A binder for this site has to cover exposed aromatic rings while accommodating the acidic and basic side chains that lie among them, on a surface made of helix, strand and loop. The target is a Smr/MutS family protein from Ruminococcus, possibly a single domain of it, and the binder is a helical minibinder of 94 residues. All structures and outcomes described here come from computational prediction and assessment of the interface, not from measurement.

Target sequence: MSSGIIEIDLKGMRTEEAKEAIDQQLSRMSGSDYRLRVFHGLDKGINIRDMIYDEYTYGQHPRIIRVEHGWNGGITELVLKDY

Starting binder sequence: MKEKAKKLKKKMIRFIFFLENEYKRKVKKYGGNPKLDPLFEELLEVIDSLKEYAKNFDPDEASEESNKKLQKKLKSGRDKGLDILDKIKEIIQQ

The two are predicted to dock like this:
């Protein structure tokens, strides 16, 4: 049973590794998955956050319709589907 | 030099679009709330500042210095904009 939300923890990763991890996770997500929640953290994770806004905003990835600010500044959401 | 400038300007324009959509959504749902309205005004100020900067930046006249300034403006605008959204979310979740 899928919740439609997949969570991935990238805290401590280099930015290039984080991008590869996100792309790999996106390729594994099913048609019922509508959101990828990325935990990147606030301190060193700001580079990952900035990369997400640079690489995944509207029109840059076929599976992503938008990026959203998460629960706090250490979390960023990749939205695949709206209802 | 010109290609880097074009890419940086595109990053800024995409982030402006992101902030505008967040602003529209939040004002539509929560506008008129006295705790939130000042934050909406701050967010609009960030949006307008970034839009004015992007409007006045010509990538065909780019230099190393102007690219550094654009990158710094994007970084500061991103930090401010996302901090404001974080504060809005904290109030909504109270």
């Amino acid at each position: 049973m899928s919740s439609g939300i997949i969570e991935i923890d990238l805290k401590g990763m280099r930015t290039e590794e984080a991008k590869e991890a996100i792309d790999q996770q996106l390729s594994r997500m099913s048609g019922s998955d509508y959101r990828l929640r990325v935990f990147h953290g606030l301190d060193k994770g700001i580079n990952i956050r900035d990369m997400i806004y640079d690489e995944y905003t509207y029109g840059q990835h076929p599976r992503i319709i938008r990026v959203e600010h998460g629960w706090n500044g250490g979390i960023t959401e990749l939205v695949l589907k709206d209802y | 030099m010109k290609e880097k400038a074009k890419k940086l300007k595109k990053k800024m324009i995409r982030f402006i679009f992101f902030l505008e959509n967040e602003y529209k959504r939040k004002v539509k749902k929560y506008g008129g709330n006295p705790k939130l309205d000042p934050l909406f005004e701050e967010l609009l100020e960030v949006i307008d500042s970034l839009k004015e900067y992007a409007k006045n930046f010509d990538p065909d006249e780019a230099s190393e210095e102007s690219n550094k300034k654009l990158q710094k403006k994007l970084k500061s605008g991103r930090d401010k904009g996302l901090d404001i959204l974080d504060k809005i979310k904290e109030i909504i979740q109270q």

The binder meets the target with helices 1 and 3. Each candidate is made from the parent sequence, meaning the best design up to that point, and is compared with it.

Changing F to Y at position 15 together with F to W at position 17 is predicted to be affinity-neutral. In the parent, these helix 1 phenylalanines rest against the target's Y53 and Y58, respectively. Both replacements stay aromatic while adding size and a polar group, but the candidate has no reliable placement on the target, so their contacts are unknown. Neither change is kept.

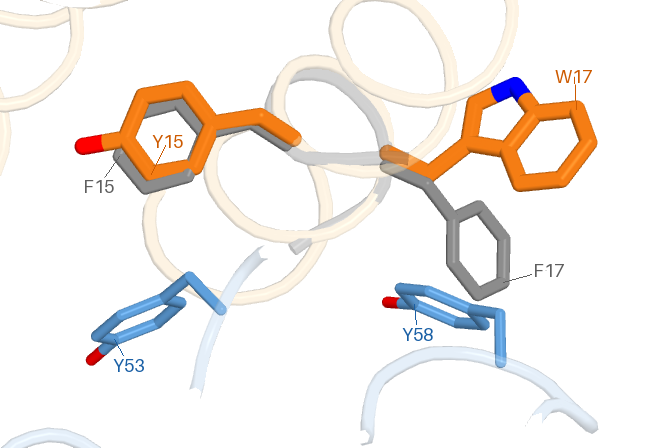
F to Y at position 15 and F to W at position 17 with target Y53 and Y58, showing old side chains in gray, new ones in orange and target residues in blue. Throughout, dashed lines are the polar contacts of just the one model drawn; a bond that most other predictions lack is treated as absent in the text.

The variant with only F to Y at position 17 probably binds about as well as the parent, according to the prediction. It adds a hydroxyl to the ring that lies against target Y58. The modelled arrangement is again uncertain and cannot show whether the hydroxyl finds a partner. F17 stays.

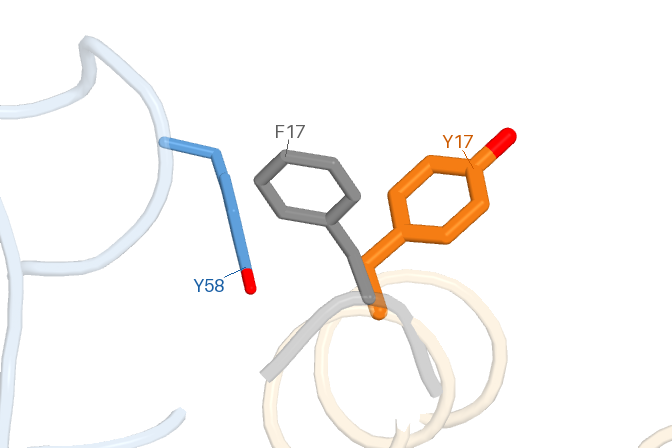
F to Y at position 17, with target Y58.

Consider D to N at position 79, which is expected to leave binding much as it is. This helix 3 aspartate forms a salt bridge with target R49 but also sits near the like-charged target D50. Asparagine hydrogen-bonds to R49 instead, and binder K75 is no longer close to R49. Lost attraction and relieved repulsion may roughly cancel, and the parent is retained.

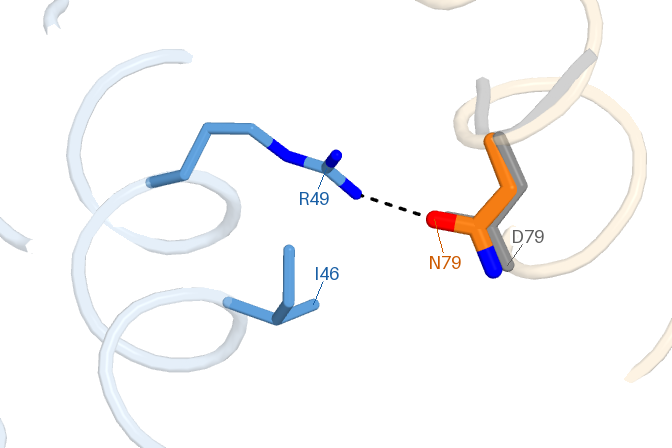
D to N at position 79, with target I46 and R49.

Following E to R at position 22, predicted binding is weaker than the parent's. The glutamate, in helix 1, has no consistent contact with the target at this stage, and the arginine candidate cannot be placed with confidence. The contacts therefore do not explain the cost of this charge reversal, and it is dropped.

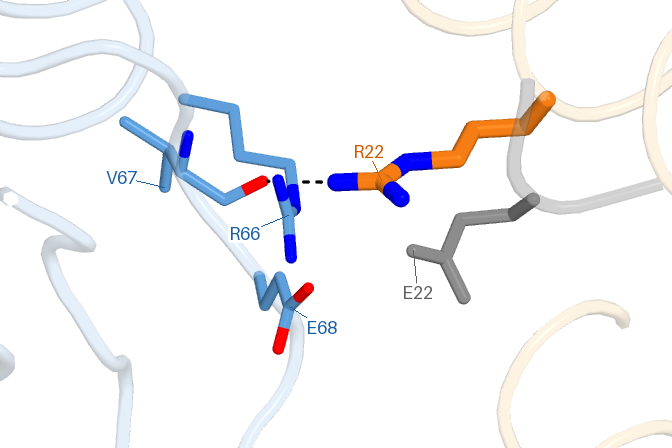
E to R at position 22, with target R66, V67 and E68.

K to Y at position 11, combined with D to S at position 86, is computed to reduce affinity. In the parent, K11 of helix 1 lies against target D54 and forms a salt bridge with it, while D86 of helix 3 touches target N72. Tyrosine cannot supply the positive charge and serine has less reach, so either could contribute. The complex is poorly defined, and both changes are discarded.

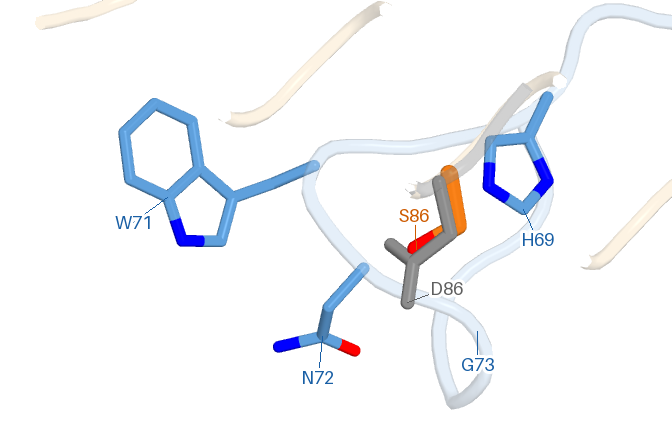
D to S at position 86, with the variant overlaid on the parent's pose and target H69, W71, N72 and G73 drawn.

The variant with K to E at position 75 probably binds less well, as modelled. The helix 3 lysine pairs with target D50, although it is also near the positive target R49. Glutamate might suit R49, but it would face a like charge in D50. That is one possible explanation, since no dependable binding geometry emerges. K75 remains.

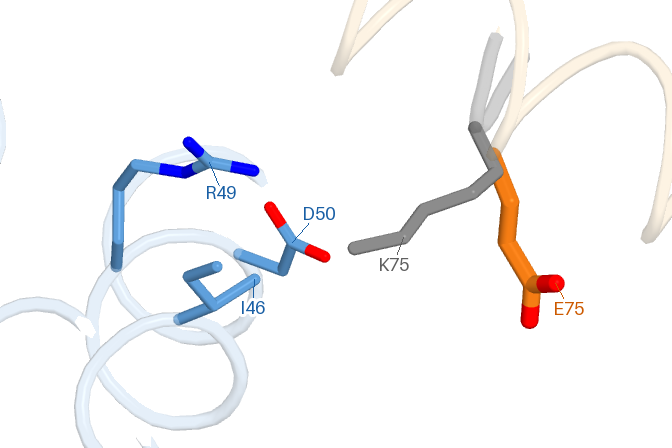
K to E at position 75, with target I46, R49 and D50.

Take K to R at position 11, which is predicted to improve binding. Arginine preserves the lysine's packing and salt bridge with target D54 and also pairs with target E55. Elsewhere, binder N21 gains a hydrogen bond to target Y58. The longer side chain and broad guanidinium group plausibly serve this acidic patch better than a compact amine does. This candidate becomes the parent sequence.

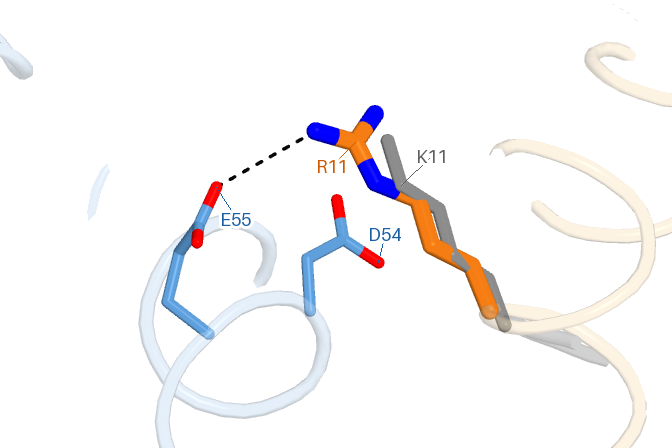
K to R at position 11, with target D54 and E55.

After K to M at position 10 and R to G at position 14, the target is expected to be bound better than by the parent. K10 has no lasting contact, whereas M10 lays its nonpolar side chain against target Y58. R14 lies against target Y58 and Q60, while G14 only grazes target T57 and Y58.

Binder F18 gains contact with target E68 but gives up its packing and backbone hydrogen bond with Y58, and the hydrogen bond from binder N21 to Y58 also goes. Helix 1 seems to settle differently around this tyrosine. The benefit cannot be assigned to either change alone, and both are carried forward.

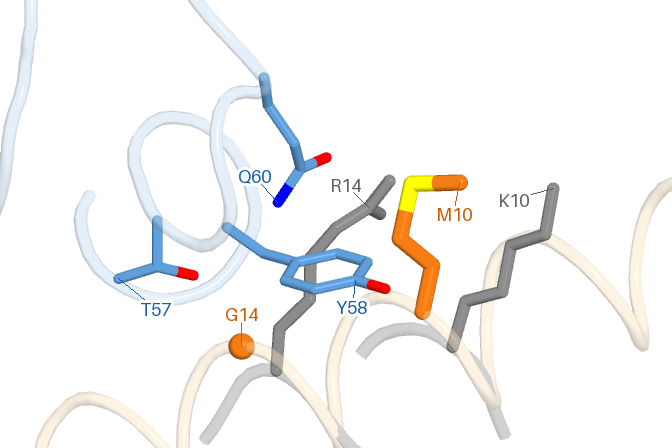
K to M at position 10 and R to G at position 14, with target T57, Y58 and Q60.

The prediction for L to I at position 82 is reduced affinity. Both side chains reach from helix 3 to target R49 and Y53. Binder E22 gains contact with target H69, and binder R25 is no longer near the like-charged target R66, but binder K75 loses its salt bridge with target D50. Branching closer to the backbone may shift the fit without offering these polar neighbours anything new. The change is not adopted.

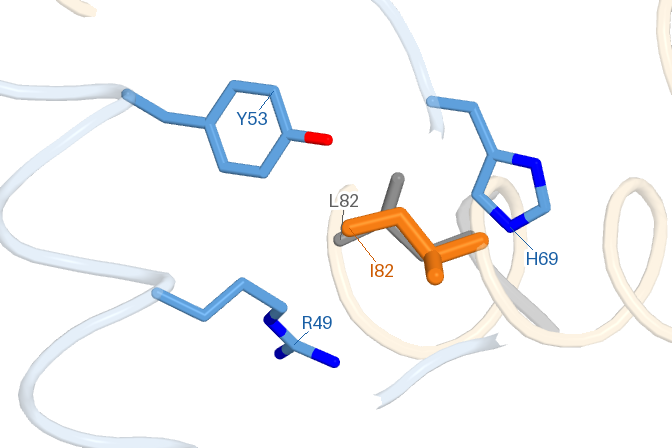
L to I at position 82, with target R49, Y53 and H69.

The variant with R to A at position 11 probably binds far worse, by the prediction. Alanine has neither the charge nor the length to reproduce the arginine's salt bridges with target D54 and E55, and the model no longer settles on a trustworthy complex. This suggests that the charge pairing helps anchor helix 1. R11 is retained.

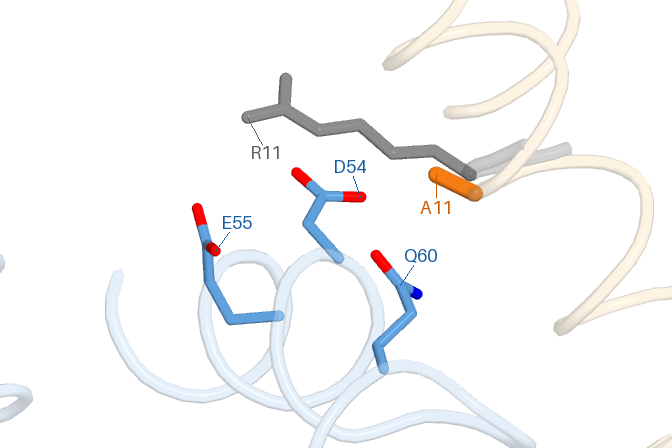
R to A at position 11, with target D54, E55 and Q60.

Consider R to H at position 25 with K to P at position 75, a pair expected to worsen binding. In the parent, R25 of helix 1 forms a salt bridge with target E68 and K75 forms one with target D50, each despite a nearby target arginine. Neither replacement holds a persistent contact, and binder R11 loses its salt bridge with target D54. Proline can also distort a helix, but its share of the loss is not isolated. Both changes are dropped.

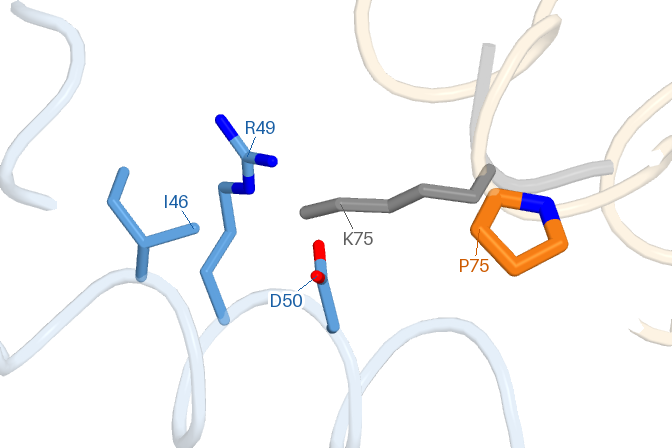
K to P at position 75, with target I46, R49 and D50.

Following L to N at position 82, predicted binding is far better than the parent's. Leucine simply rests against target R49 and Y53, whereas asparagine keeps the R49 contact and hydrogen-bonds to Y53. Binder E22 also comes to lie against target E68 and H69. The gain comes despite lost salt bridges from binder R11 to target E55, binder R78 to target D50, and binder D79 to target R49.

Leucine and isoleucine are both unable to form a side-chain hydrogen bond, so a reasonable inference is that this spot favors a small polar partner for the tyrosine. The candidate becomes the new parent.

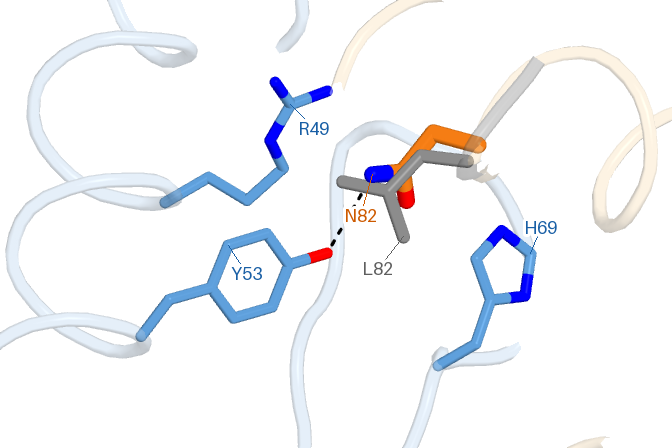
L to N at position 82, with target R49, Y53 and H69.

R to M at position 25 comes out as affinity-neutral in the prediction. Methionine keeps the arginine's packing against target E68, losing both the salt bridge to it and the unfavorable proximity to target R66. These electrostatic effects may offset each other. With no clear gain, R25 stays.

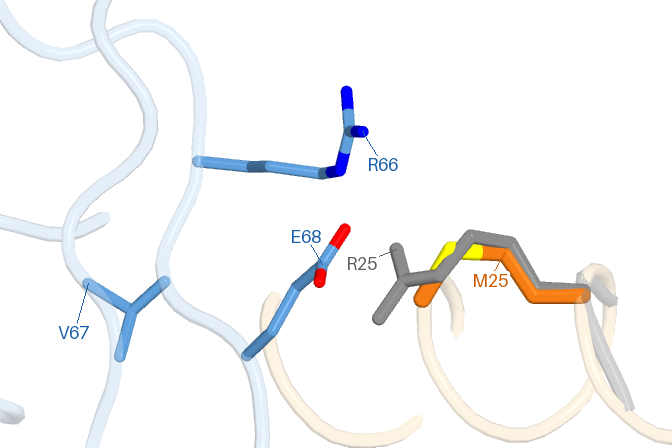
R to M at position 25, with target R66, V67 and E68.

The variant with K to Y at position 75 probably binds much more weakly, as computed. In this parent the lysine has no stable target contact, and the tyrosine candidate has no reliable placement, so the contacts do not account for so large a loss. Every replacement tried here removes the positive charge, which may matter near target D50 even without a steady salt bridge. K75 is kept.

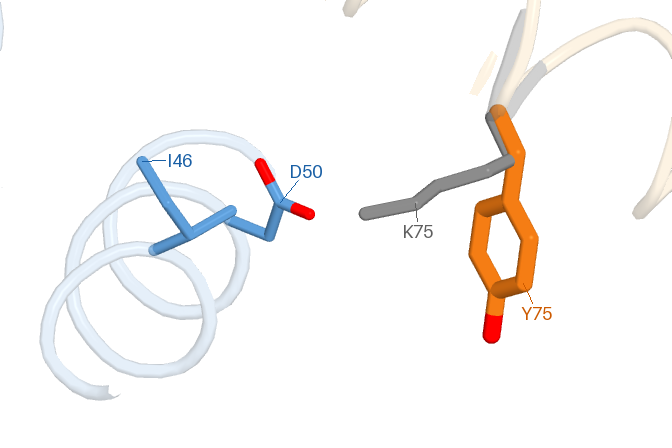
K to Y at position 75, with the variant overlaid on the parent's pose and target I46 and D50 drawn.

Take R to W at position 11, which is predicted to worsen binding greatly. The arginine still lies against target D54 and forms a salt bridge with it. Tryptophan offers bulk without charge, and the resulting complex is uncertain. Taken with the alanine and tyrosine candidates, this points to a need for a long, positive side chain, and the parent stands.

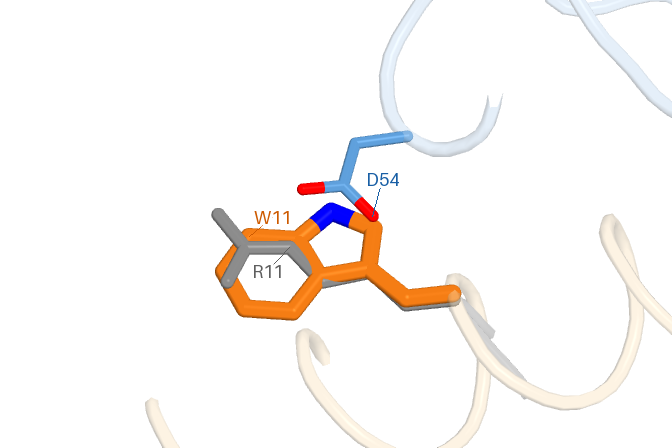
R to W at position 11, with the variant overlaid on the parent's pose and target D54 drawn.

With K to M at position 89, the target is expected to be bound better than by the parent. The lysine, near the end of helix 3, only brushes target H69, G70 and W71. Methionine settles against W71, where a flexible, uncharged side chain is likely a better match for the indole ring. The change passes into the parent sequence.

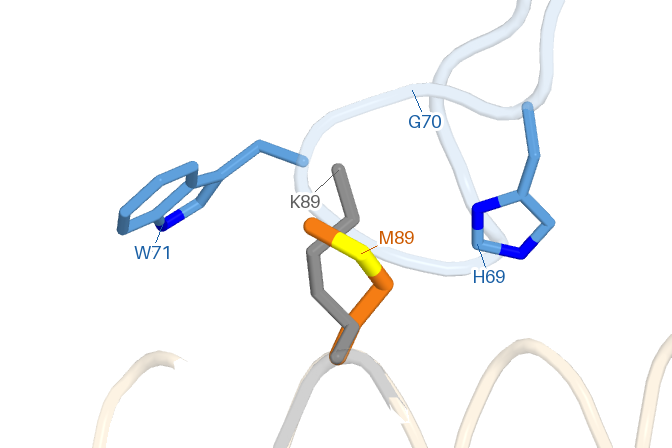
K to M at position 89, with target H69, G70 and W71.

R to F at position 78 together with D to E at position 79 is computed to reduce affinity sharply. In the parent, R78 of helix 3 lies across target D50 and Y53 and forms a salt bridge with target D54, while D79 again pairs with target R49. Phenylalanine removes a charge beside the acidic residues, and glutamate extends the carboxylate's reach. The candidate's position on the target is unresolved and the effects cannot be separated. Neither change is kept.

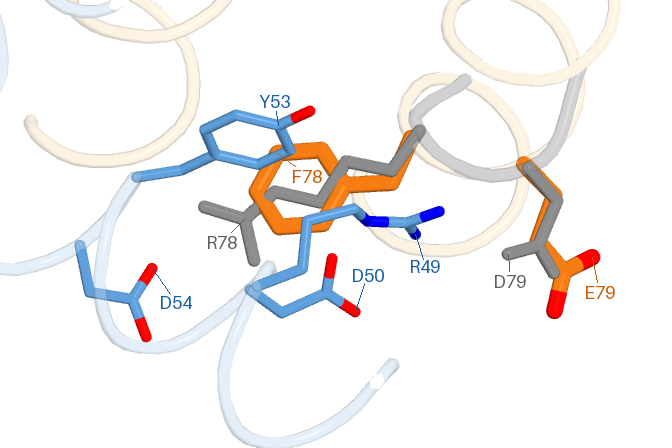
R to F at position 78 and D to E at position 79, with the variant overlaid on the parent's pose and target R49, D50, Y53 and D54 drawn.

The best design overall carries K to M at position 10, K to R at position 11, R to G at position 14, L to N at position 82 and K to M at position 89. It is predicted to bind far better than the starting design, and its interface is modelled with confidence.

Final binder sequence: MKEKAKKLKMRMIGFIFFLENEYKRKVKKYGGNPKLDPLFEELLEVIDSLKEYAKNFDPDEASEESNKKLQKKLKSGRDKGNDILDKIMEIIQQ

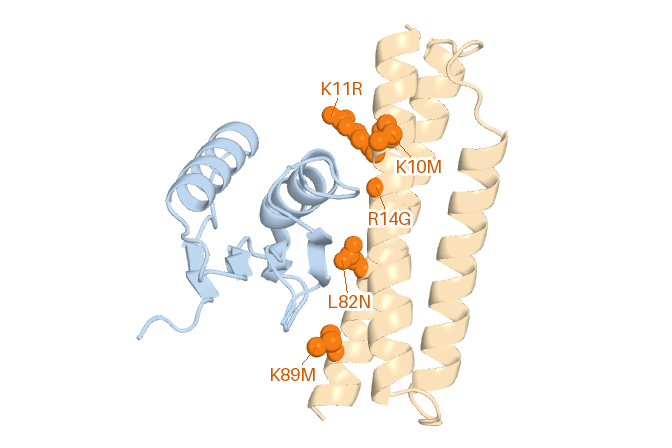
The whole final complex, with the target in pale blue, the binder in pale orange and the side chains that differ from the start as orange spheres.

For this target, the predictions favor positive charge along the acidic helix face. Binder position 11 does best with arginine opposite target D54, supported by binder R78 at the same aspartate and binder K75 near target D50. Binder position 82 favors asparagine, which hydrogen-bonds to target Y53, over leucine or isoleucine.

The target's rings otherwise take mostly nonpolar cover: binder M10, I13 and F17 against Y58, binder F15 and F18 against Y53, binder L85 against H69, and binder M89 against W71. Methionine at position 10 is supported only in combination with glycine at position 14. Hydrogen bonds from binder E22 and D86 to target H69, and from binder Q93 to the backbone of target W71, complete that edge of the site. Binder positions 25 and 79, each facing mixed charges, tolerate the uncharged methionine and asparagine, respectively, and larger aromatics at positions 15 and 17 bring no predicted gain.

The predictions argue against uncharged residues at binder position 11, glutamate or tyrosine at position 75, arginine at position 22, and phenylalanine at position 78 combined with glutamate at position 79.